Biochemist: Which surface of the bacterial Gcv operon activator does this nanobody cover?

Target: MSKRLPPLNALRVFDAAARHLSFTKAAEELFVTQAAVSHQIKSLEDFLGLKLFRRRNRSLLLTEEGQSYYLDIKEIFSAINEATRKLQARSAKGALTVSLLPSFAIQWLVPPPLQL

Starting binder: EVQLVESGGGLVQPGGSLRLSCAASRFYPEFLIMYWVRQAPGKGLEWVSEIIVYSDITKYPDSVKGRFTISRDNAKNTLYLQMNSLRPEDTAVYYCAARGPYVEGDDSDPPFDYRGQGTLVTVSS

Predicted starting complex, target first:
Amino acid sequence: MSKRLPPLNALRVFDAAARHLSFTKAAEELFVTQAAVSHQIKSLEDFLGLKLFRRRNRSLLLTEEGQSYYLDIKEIFSAINEATRKLQARSAKGALTVSLLPSFAIQWLVPPPLQL
Amino acid sequence: EVQLVESGGGLVQPGGSLRLSCAASRFYPEFLIMYWVRQAPGKGLEWVSEIIVYSDITKYPDSVKGRFTISRDNAKNTLYLQMNSLRPEDTAVYYCAARGPYVEGDDSDPPFDYRGQGTLVTVSS
Repeated sequence: MSKRLPPLNALRVFDAAARHLSFTKAAEELFVTQAAVSHQIKSLEDFLGLKLFRRRNRSLLLTEEGQSYYLDIKEIFSAINEATRKLQARSAKGALTVSLLPSFAIQWLVPPPLQL
Repeated sequence: EVQLVESGGGLVQPGGSLRLSCAASRFYPEFLIMYWVRQAPGKGLEWVSEIIVYSDITKYPDSVKGRFTISRDNAKNTLYLQMNSLRPEDTAVYYCAARGPYVEGDDSDPPFDYRGQGTLVTVSS
């Protein structure tokens, strides 16, 4: 099962590189070098057996396969982000509930507190 | 066949604003990058904005940065250019353009795959 997954860090790099259509901008976002981005993309392409990016007239473009894959990967990372958000919201529920009460609700229940 | 139709051009005074629209005749997922480009009388094409369709990341040259804003509405298959603080040198025919993903075996290298017929913007007192 786990052996069927592509390199997960390469997927993270691919997501950023596809969003920017730029290895340089992806490297800036991820706090790595452009060479590291390029290496990760090549590793992913080798795993898949196909090209995801091509340069054309000094522009970096997705291939048709790269565009299709990015749409899937984008949704997968969106789902990861949502799962993380849900977990964090549960963990902070008590504190967030108090701090998110409308000002009028606090005013009705207690005298206005010192705010920070 | 993909068609792009611009609208919203016209005559405006310096300092004024216009909003250009570009309607796509077909399904947007074929586009990777969309652009606004312009051609002033007697001059070549000048790139004035771009947007990466799936991420909404935008870019502008210094000549328009801070004054022009590219945006899109996927539900309406429409690209927009909001132009503020217009100057006489912004007078041009404005074109909507698009580029699809790389196609294997295509040796041609045009700057974009699709372009509309343009809408005229005249900035004059």

Structural biologist: It covers the target's Arg19, His20 and Leu21, the strands carrying Arg54, Arg56, Leu61 and Leu62, and a helical stretch from Glu64 to Lys74. All structures and binding outcomes here are predicted, not measured. Numbering runs sequentially along each chain. Every mutation is in the binder and is judged against the parent sequence, the best design so far.

Biochemist: Does Tyr54Glu with Tyr102Trp make the association less stable?

Structural biologist: Yes, it is predicted to be far less stable. Tyr54 lies against the target's Gln67, Tyr70 and Leu71, and Tyr102 against its Arg54, Arg56 and Thr63. The mutant cannot be placed reliably. Glutamate may suit that largely nonpolar patch poorly, but either mutation could be responsible.

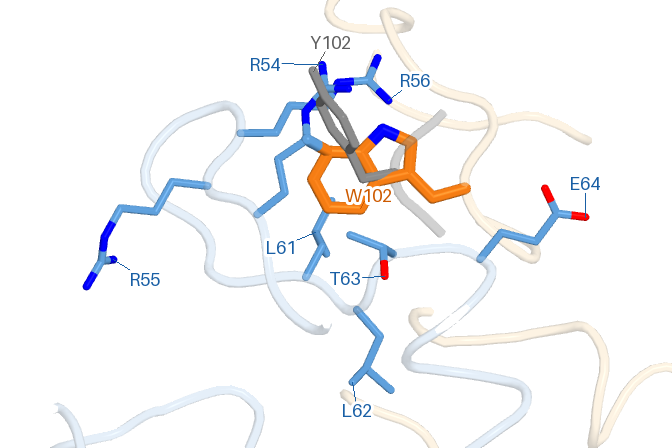
Tyr102Trp, with the old side chain gray, the new one orange, and target residues including Arg54, Arg56 and Thr63 blue. These views use one predicted model apiece and draw its polar contacts as dashes; only those that persist from model to model count as bonds in the text.

Biochemist: What would you expect Pro101Met to do to binding strength?

Structural biologist: Probably weaken it. Pro101, in CDR3, nestles against the target's Thr63, Glu64 and Gln67. Methionine's contacts are uncertain, but a compact, rigid ring may fit better than a long, flexible chain.

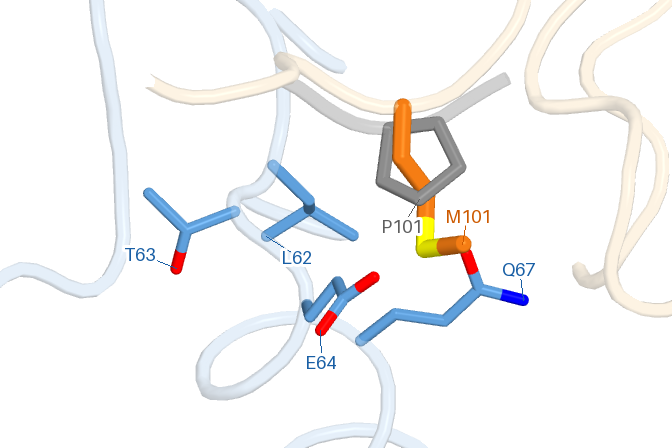
Pro101Met beside target Thr63, Glu64 and Gln67.

Biochemist: Is Ser55Leu likely to make the binder stickier?

Structural biologist: No, likely much less sticky. Ser55, in CDR2, touches target Arg19 and hydrogen-bonds to its backbone. No convincing arrangement emerges with leucine, perhaps because it adds bulk and lacks the hydroxyl.

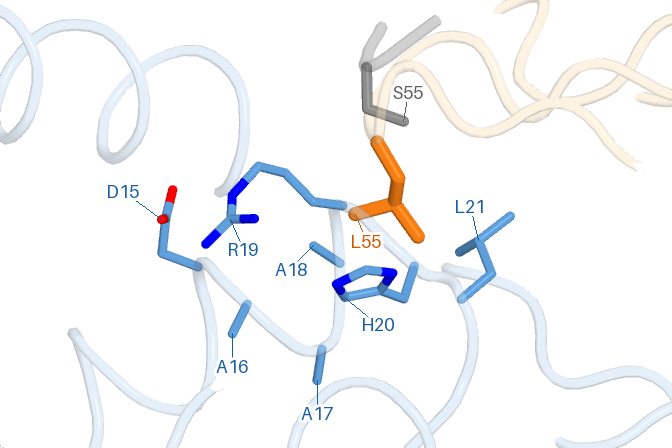
Ser55Leu laid onto the parent's pose, near target Arg19, His20 and Leu21.

Biochemist: Predict the consequence of Ser55Trp with Arg99Tyr for target engagement.

Structural biologist: Probably far weaker engagement, with no dependable structure. Arg99 only grazes the target's Arg56, Ser59 and Leu61. Losing serine's bond to target Arg19 is a plausible cause, though the effects cannot be separated.

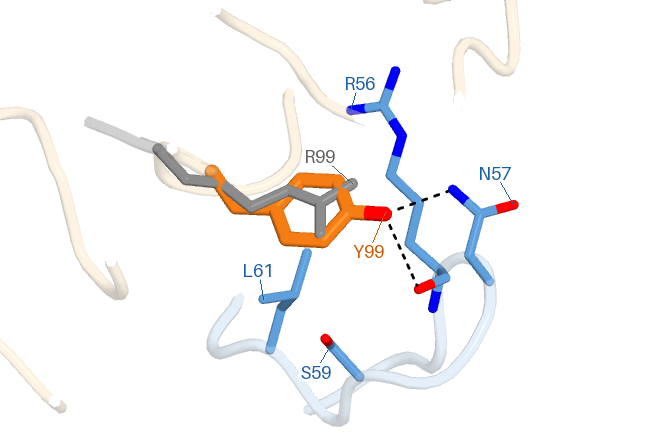
Arg99Tyr near target Arg56, Ser59 and Leu61.

Biochemist: Would you expect Ile52Arg with Ser108Pro to destabilise the complex?

Structural biologist: Yes, it is likely destabilised. Ile52 rests on the target's His20 and Leu21, while Ser108's backbone hydrogen-bonds to target Arg56. The new contacts are unclear. Arginine might bring charge into a nonpolar contact, or proline might reshape CDR3.

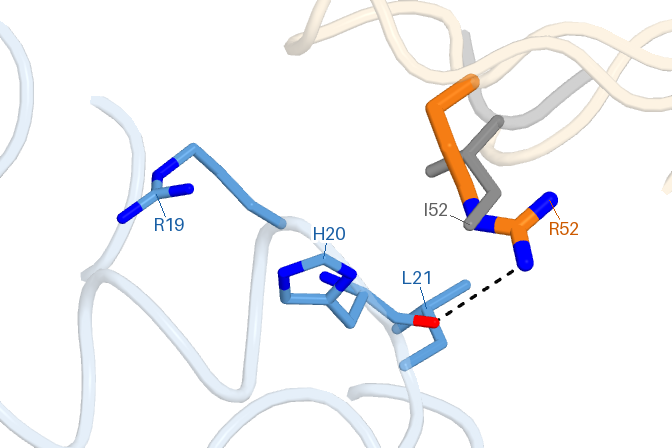
Ile52Arg beside target Arg19, His20 and Leu21.

Biochemist: How does binding shift, if at all, with Leu32Phe?

Structural biologist: Predicted binding shifts downward. Leu32, in CDR1, fits among the target's Leu21, Leu61 and Leu62. The mutant's placement is doubtful, but a broad, flat ring may be too large for this leucine cluster.

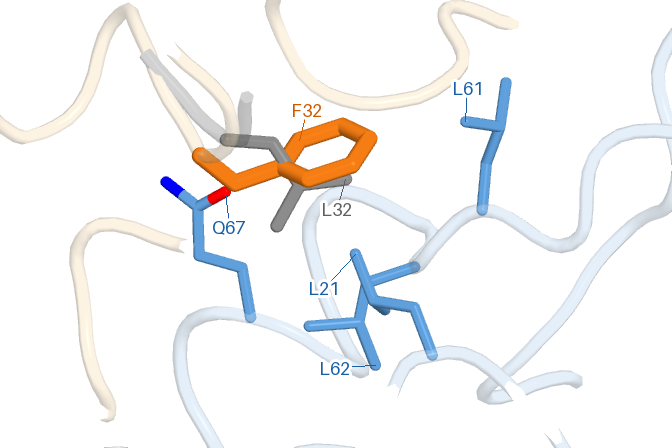
Leu32Phe among target Leu21, Leu61 and Leu62.

Biochemist: Does Ile52Thr with Tyr54Val make the association less stable?

Structural biologist: Yes, the modelled association is less stable, and its geometry is uncertain. Both CDR2 side chains shrink, which could loosen packing on the target's His20 and Leu21, on its Tyr70 and Leu71, or on both patches.

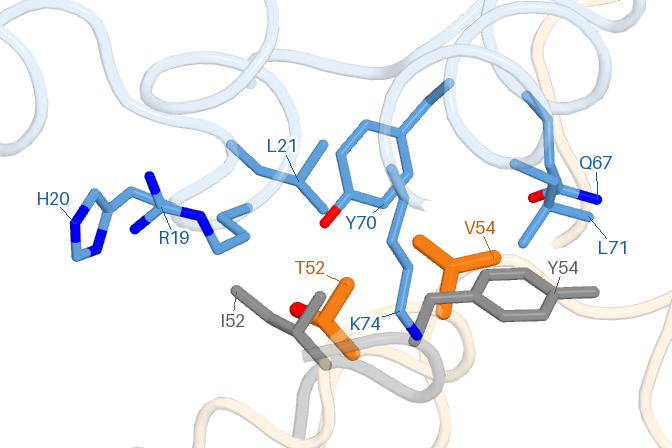
Ile52Thr and Tyr54Val with target His20, Leu21, Tyr70 and Leu71.

Biochemist: What would Arg99Glu with Pro101Trp do to binding strength?

Structural biologist: Probably weaken it greatly. Glutamate might suit nearby target Arg56, whereas tryptophan could crowd the target's Thr63, Glu64 and Gln67. That is conjecture, since the mutations come together and yield no trustworthy structure.

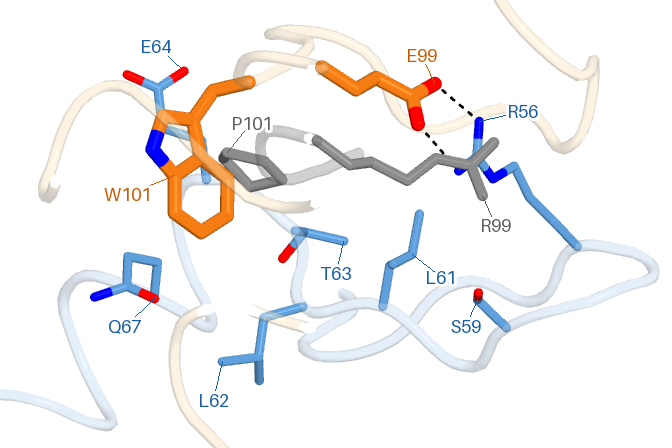
Arg99Glu and Pro101Trp with target Arg56, Thr63, Glu64 and Gln67.

Biochemist: Is Ser55Thr likely to make the binder stickier?

Structural biologist: No, likely less sticky. Threonine still touches target Arg19 but loses the hydrogen bond despite having a hydroxyl. Leu32, Tyr54 and Ile57 also lose interactions with the target's Leu21, Lys74 and Arg19, respectively. Even one extra methyl group may nudge the binder aside.

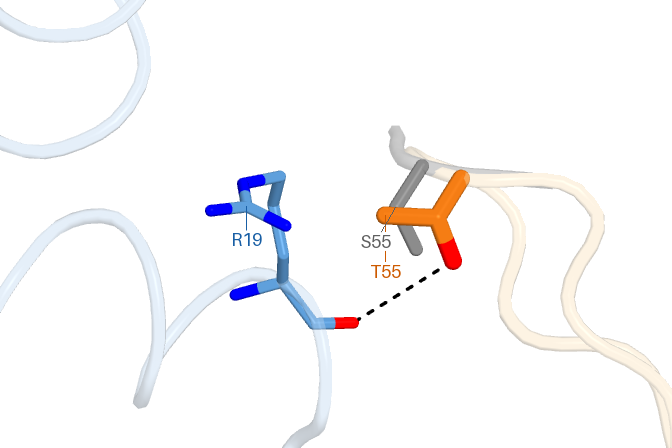
Ser55Thr beside target Arg19.

Biochemist: Predict the consequence of Pro110Asp for engagement.

Structural biologist: Probably stronger engagement, so this mutant becomes the parent sequence. Pro110 has no consistent target contact, whereas Asp110's backbone hydrogen-bonds to target Arg56. Tyr102 trades target Thr63 for Leu61, and Asp109 loses its packing against target Arg56 and its bond to Asn57. Replacing proline may let CDR3 resettle, and negative charge may suit this arginine-rich surface.

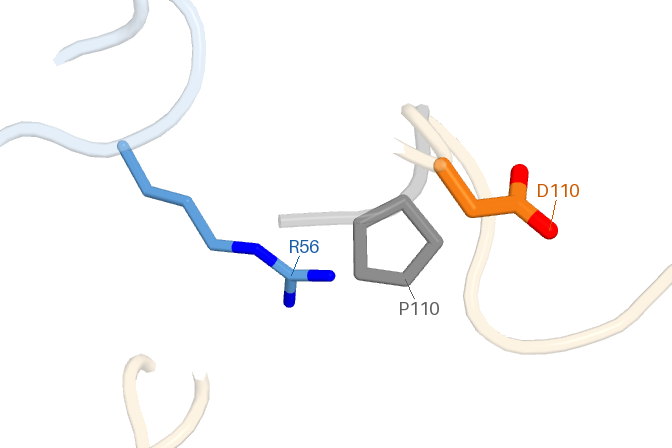
Pro110Asp beside target Arg56.

Biochemist: Would you expect Tyr102Val to destabilise the complex?

Structural biologist: Yes, it is likely destabilised. Valine keeps the backbone-to-backbone hydrogen bond with target Leu62 and still meets the target's Arg54 and Leu61. It loses target Arg56, presumably because it lacks the ring's reach.

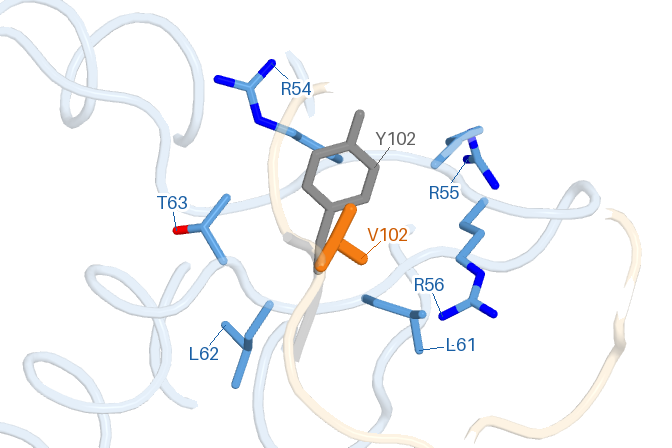
Tyr102Val with target Arg54, Arg56, Leu61 and Leu62.

Biochemist: How does binding shift with Gly100Ala?

Structural biologist: It is predicted to shift downward. Gly100 just brushes target Leu61, alanine makes no lasting contact, and Tyr102 regains target Thr63. These contacts do not explain the decline.

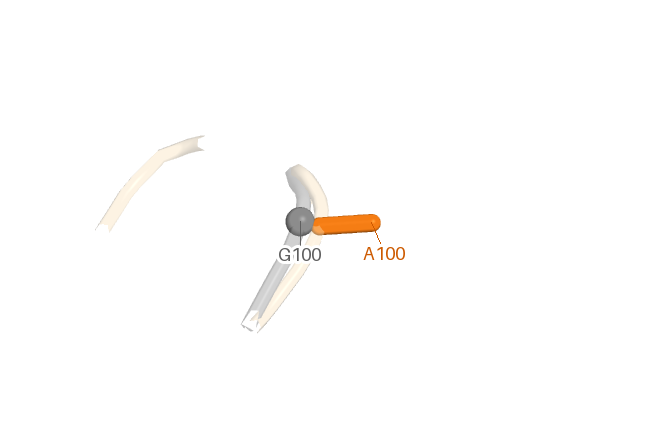
Gly100Ala, with no target residue close enough to draw.

Biochemist: Does Pro29Leu make the association less stable?

Structural biologist: Yes, the computed association is far less stable. Pro29's backbone hydrogen-bonds to target Gln67, while leucine finds no steady partner. Leu32 loses target Leu21, and Tyr54 leaves the target's Gln67 and Leu71 and picks up Leu62. Proline may hold CDR1 in a shape that seats its neighbours.

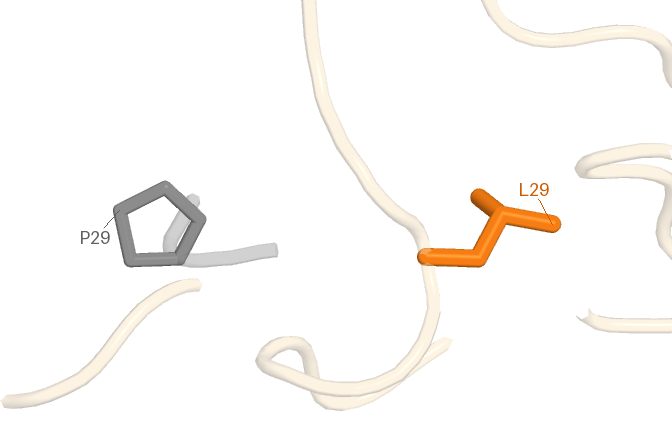
Pro29Leu, with the old binder laid onto the new pose and no target residue close enough to draw.

Biochemist: What would Tyr54Leu with Ser108Pro do to binding strength?

Structural biologist: Probably strengthen it, and both join Pro110Asp in the parent sequence. Leu54 gives up target Gln67 but keeps the packing against Tyr70 and Leu71 and its own backbone bond to target Lys74. Ser108 only skims the target's Arg56 and Asn57, and proline only Asn57. Leucine may fit the helix well, or proline may stiffen CDR3, but neither can be credited alone.

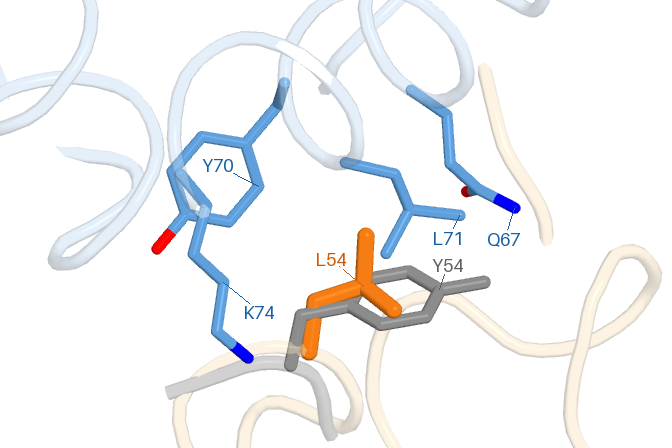
Tyr54Leu with target Gln67, Tyr70, Leu71 and Lys74.

Biochemist: Is Pro101Phe with Asp110His likely to make the binder stickier?

Structural biologist: No, likely far less sticky, with no well-defined complex. Phenylalanine may be too bulky beside the target's Thr63, Glu64 and Gln67, while histidine removes a negative charge near its Arg56. Either could contribute.

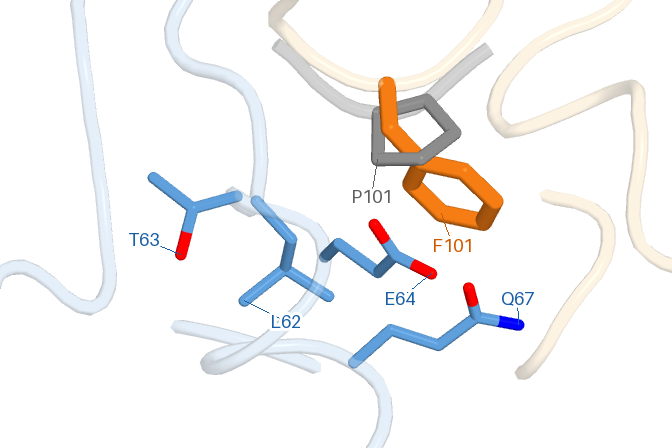
Pro101Phe beside target Thr63, Glu64 and Gln67.

Biochemist: Predict the consequence of Ile33Tyr for engagement.

Structural biologist: Probably weaker engagement. Tyrosine keeps isoleucine's contact with target Leu21, reaches the target's Leu61 and hydrogen-bonds to its Leu60 backbone. However, Pro101 loses target Gln67, and Asp110 loses its bond to target Arg56. The local gains may come at CDR3's expense.

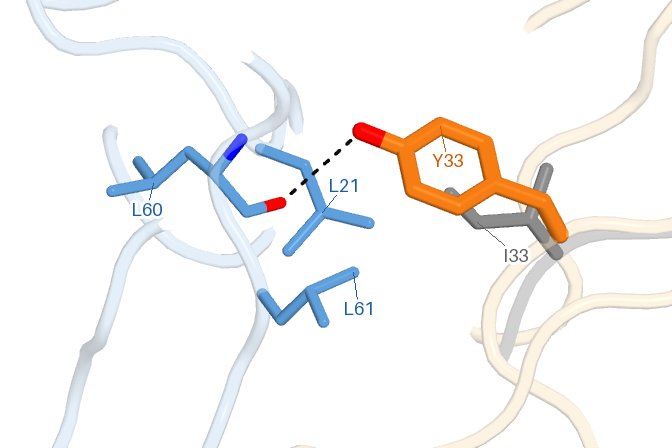
Ile33Tyr with target Leu21, Leu60 and Leu61.

Biochemist: Which design ranks highest overall?

Structural biologist: The one carrying Tyr54Leu, Ser108Pro and Pro110Asp. It is predicted to bind far better than the starting binder, with moderate confidence in its interface.

Its sequence: EVQLVESGGGLVQPGGSLRLSCAASRFYPEFLIMYWVRQAPGKGLEWVSEIIVLSDITKYPDSVKGRFTISRDNAKNTLYLQMNSLRPEDTAVYYCAARGPYVEGDDPDDPFDYRGQGTLVTVSS

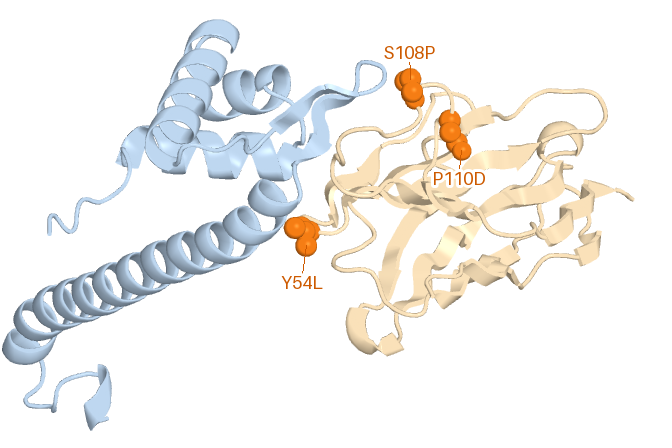
The whole final complex, with the target pale blue, the binder pale orange and side chains that differ from the start as orange spheres.

Biochemist: What does this target want from a binder?

Structural biologist: The predictions favour medium-sized aliphatic side chains on its nonpolar patches: binder Leu32, Ile33 and Ile52 around target Leu21, and binder Leu54 on target Tyr70 and Leu71. They favour small or rigid residues elsewhere, with binder Ser55 bonding to the backbone of target Arg19, binder Pro29 and Pro101 beside target Gln67, and glycine at binder position 100.

The target's Arg54 and Arg56 appear to suit an aromatic ring with acidic neighbours. Binder Tyr102 spans both, Glu104 and Asp113 form salt bridges to them respectively, and Asp110 adds a backbone hydrogen bond.

The predictions argue against extra bulk at binder positions 32, 33, 55, 100 and 101, against trimming Tyr102 to valine, and against swapping Pro29 for leucine. They also suggest weighing any new contact against those it displaces elsewhere.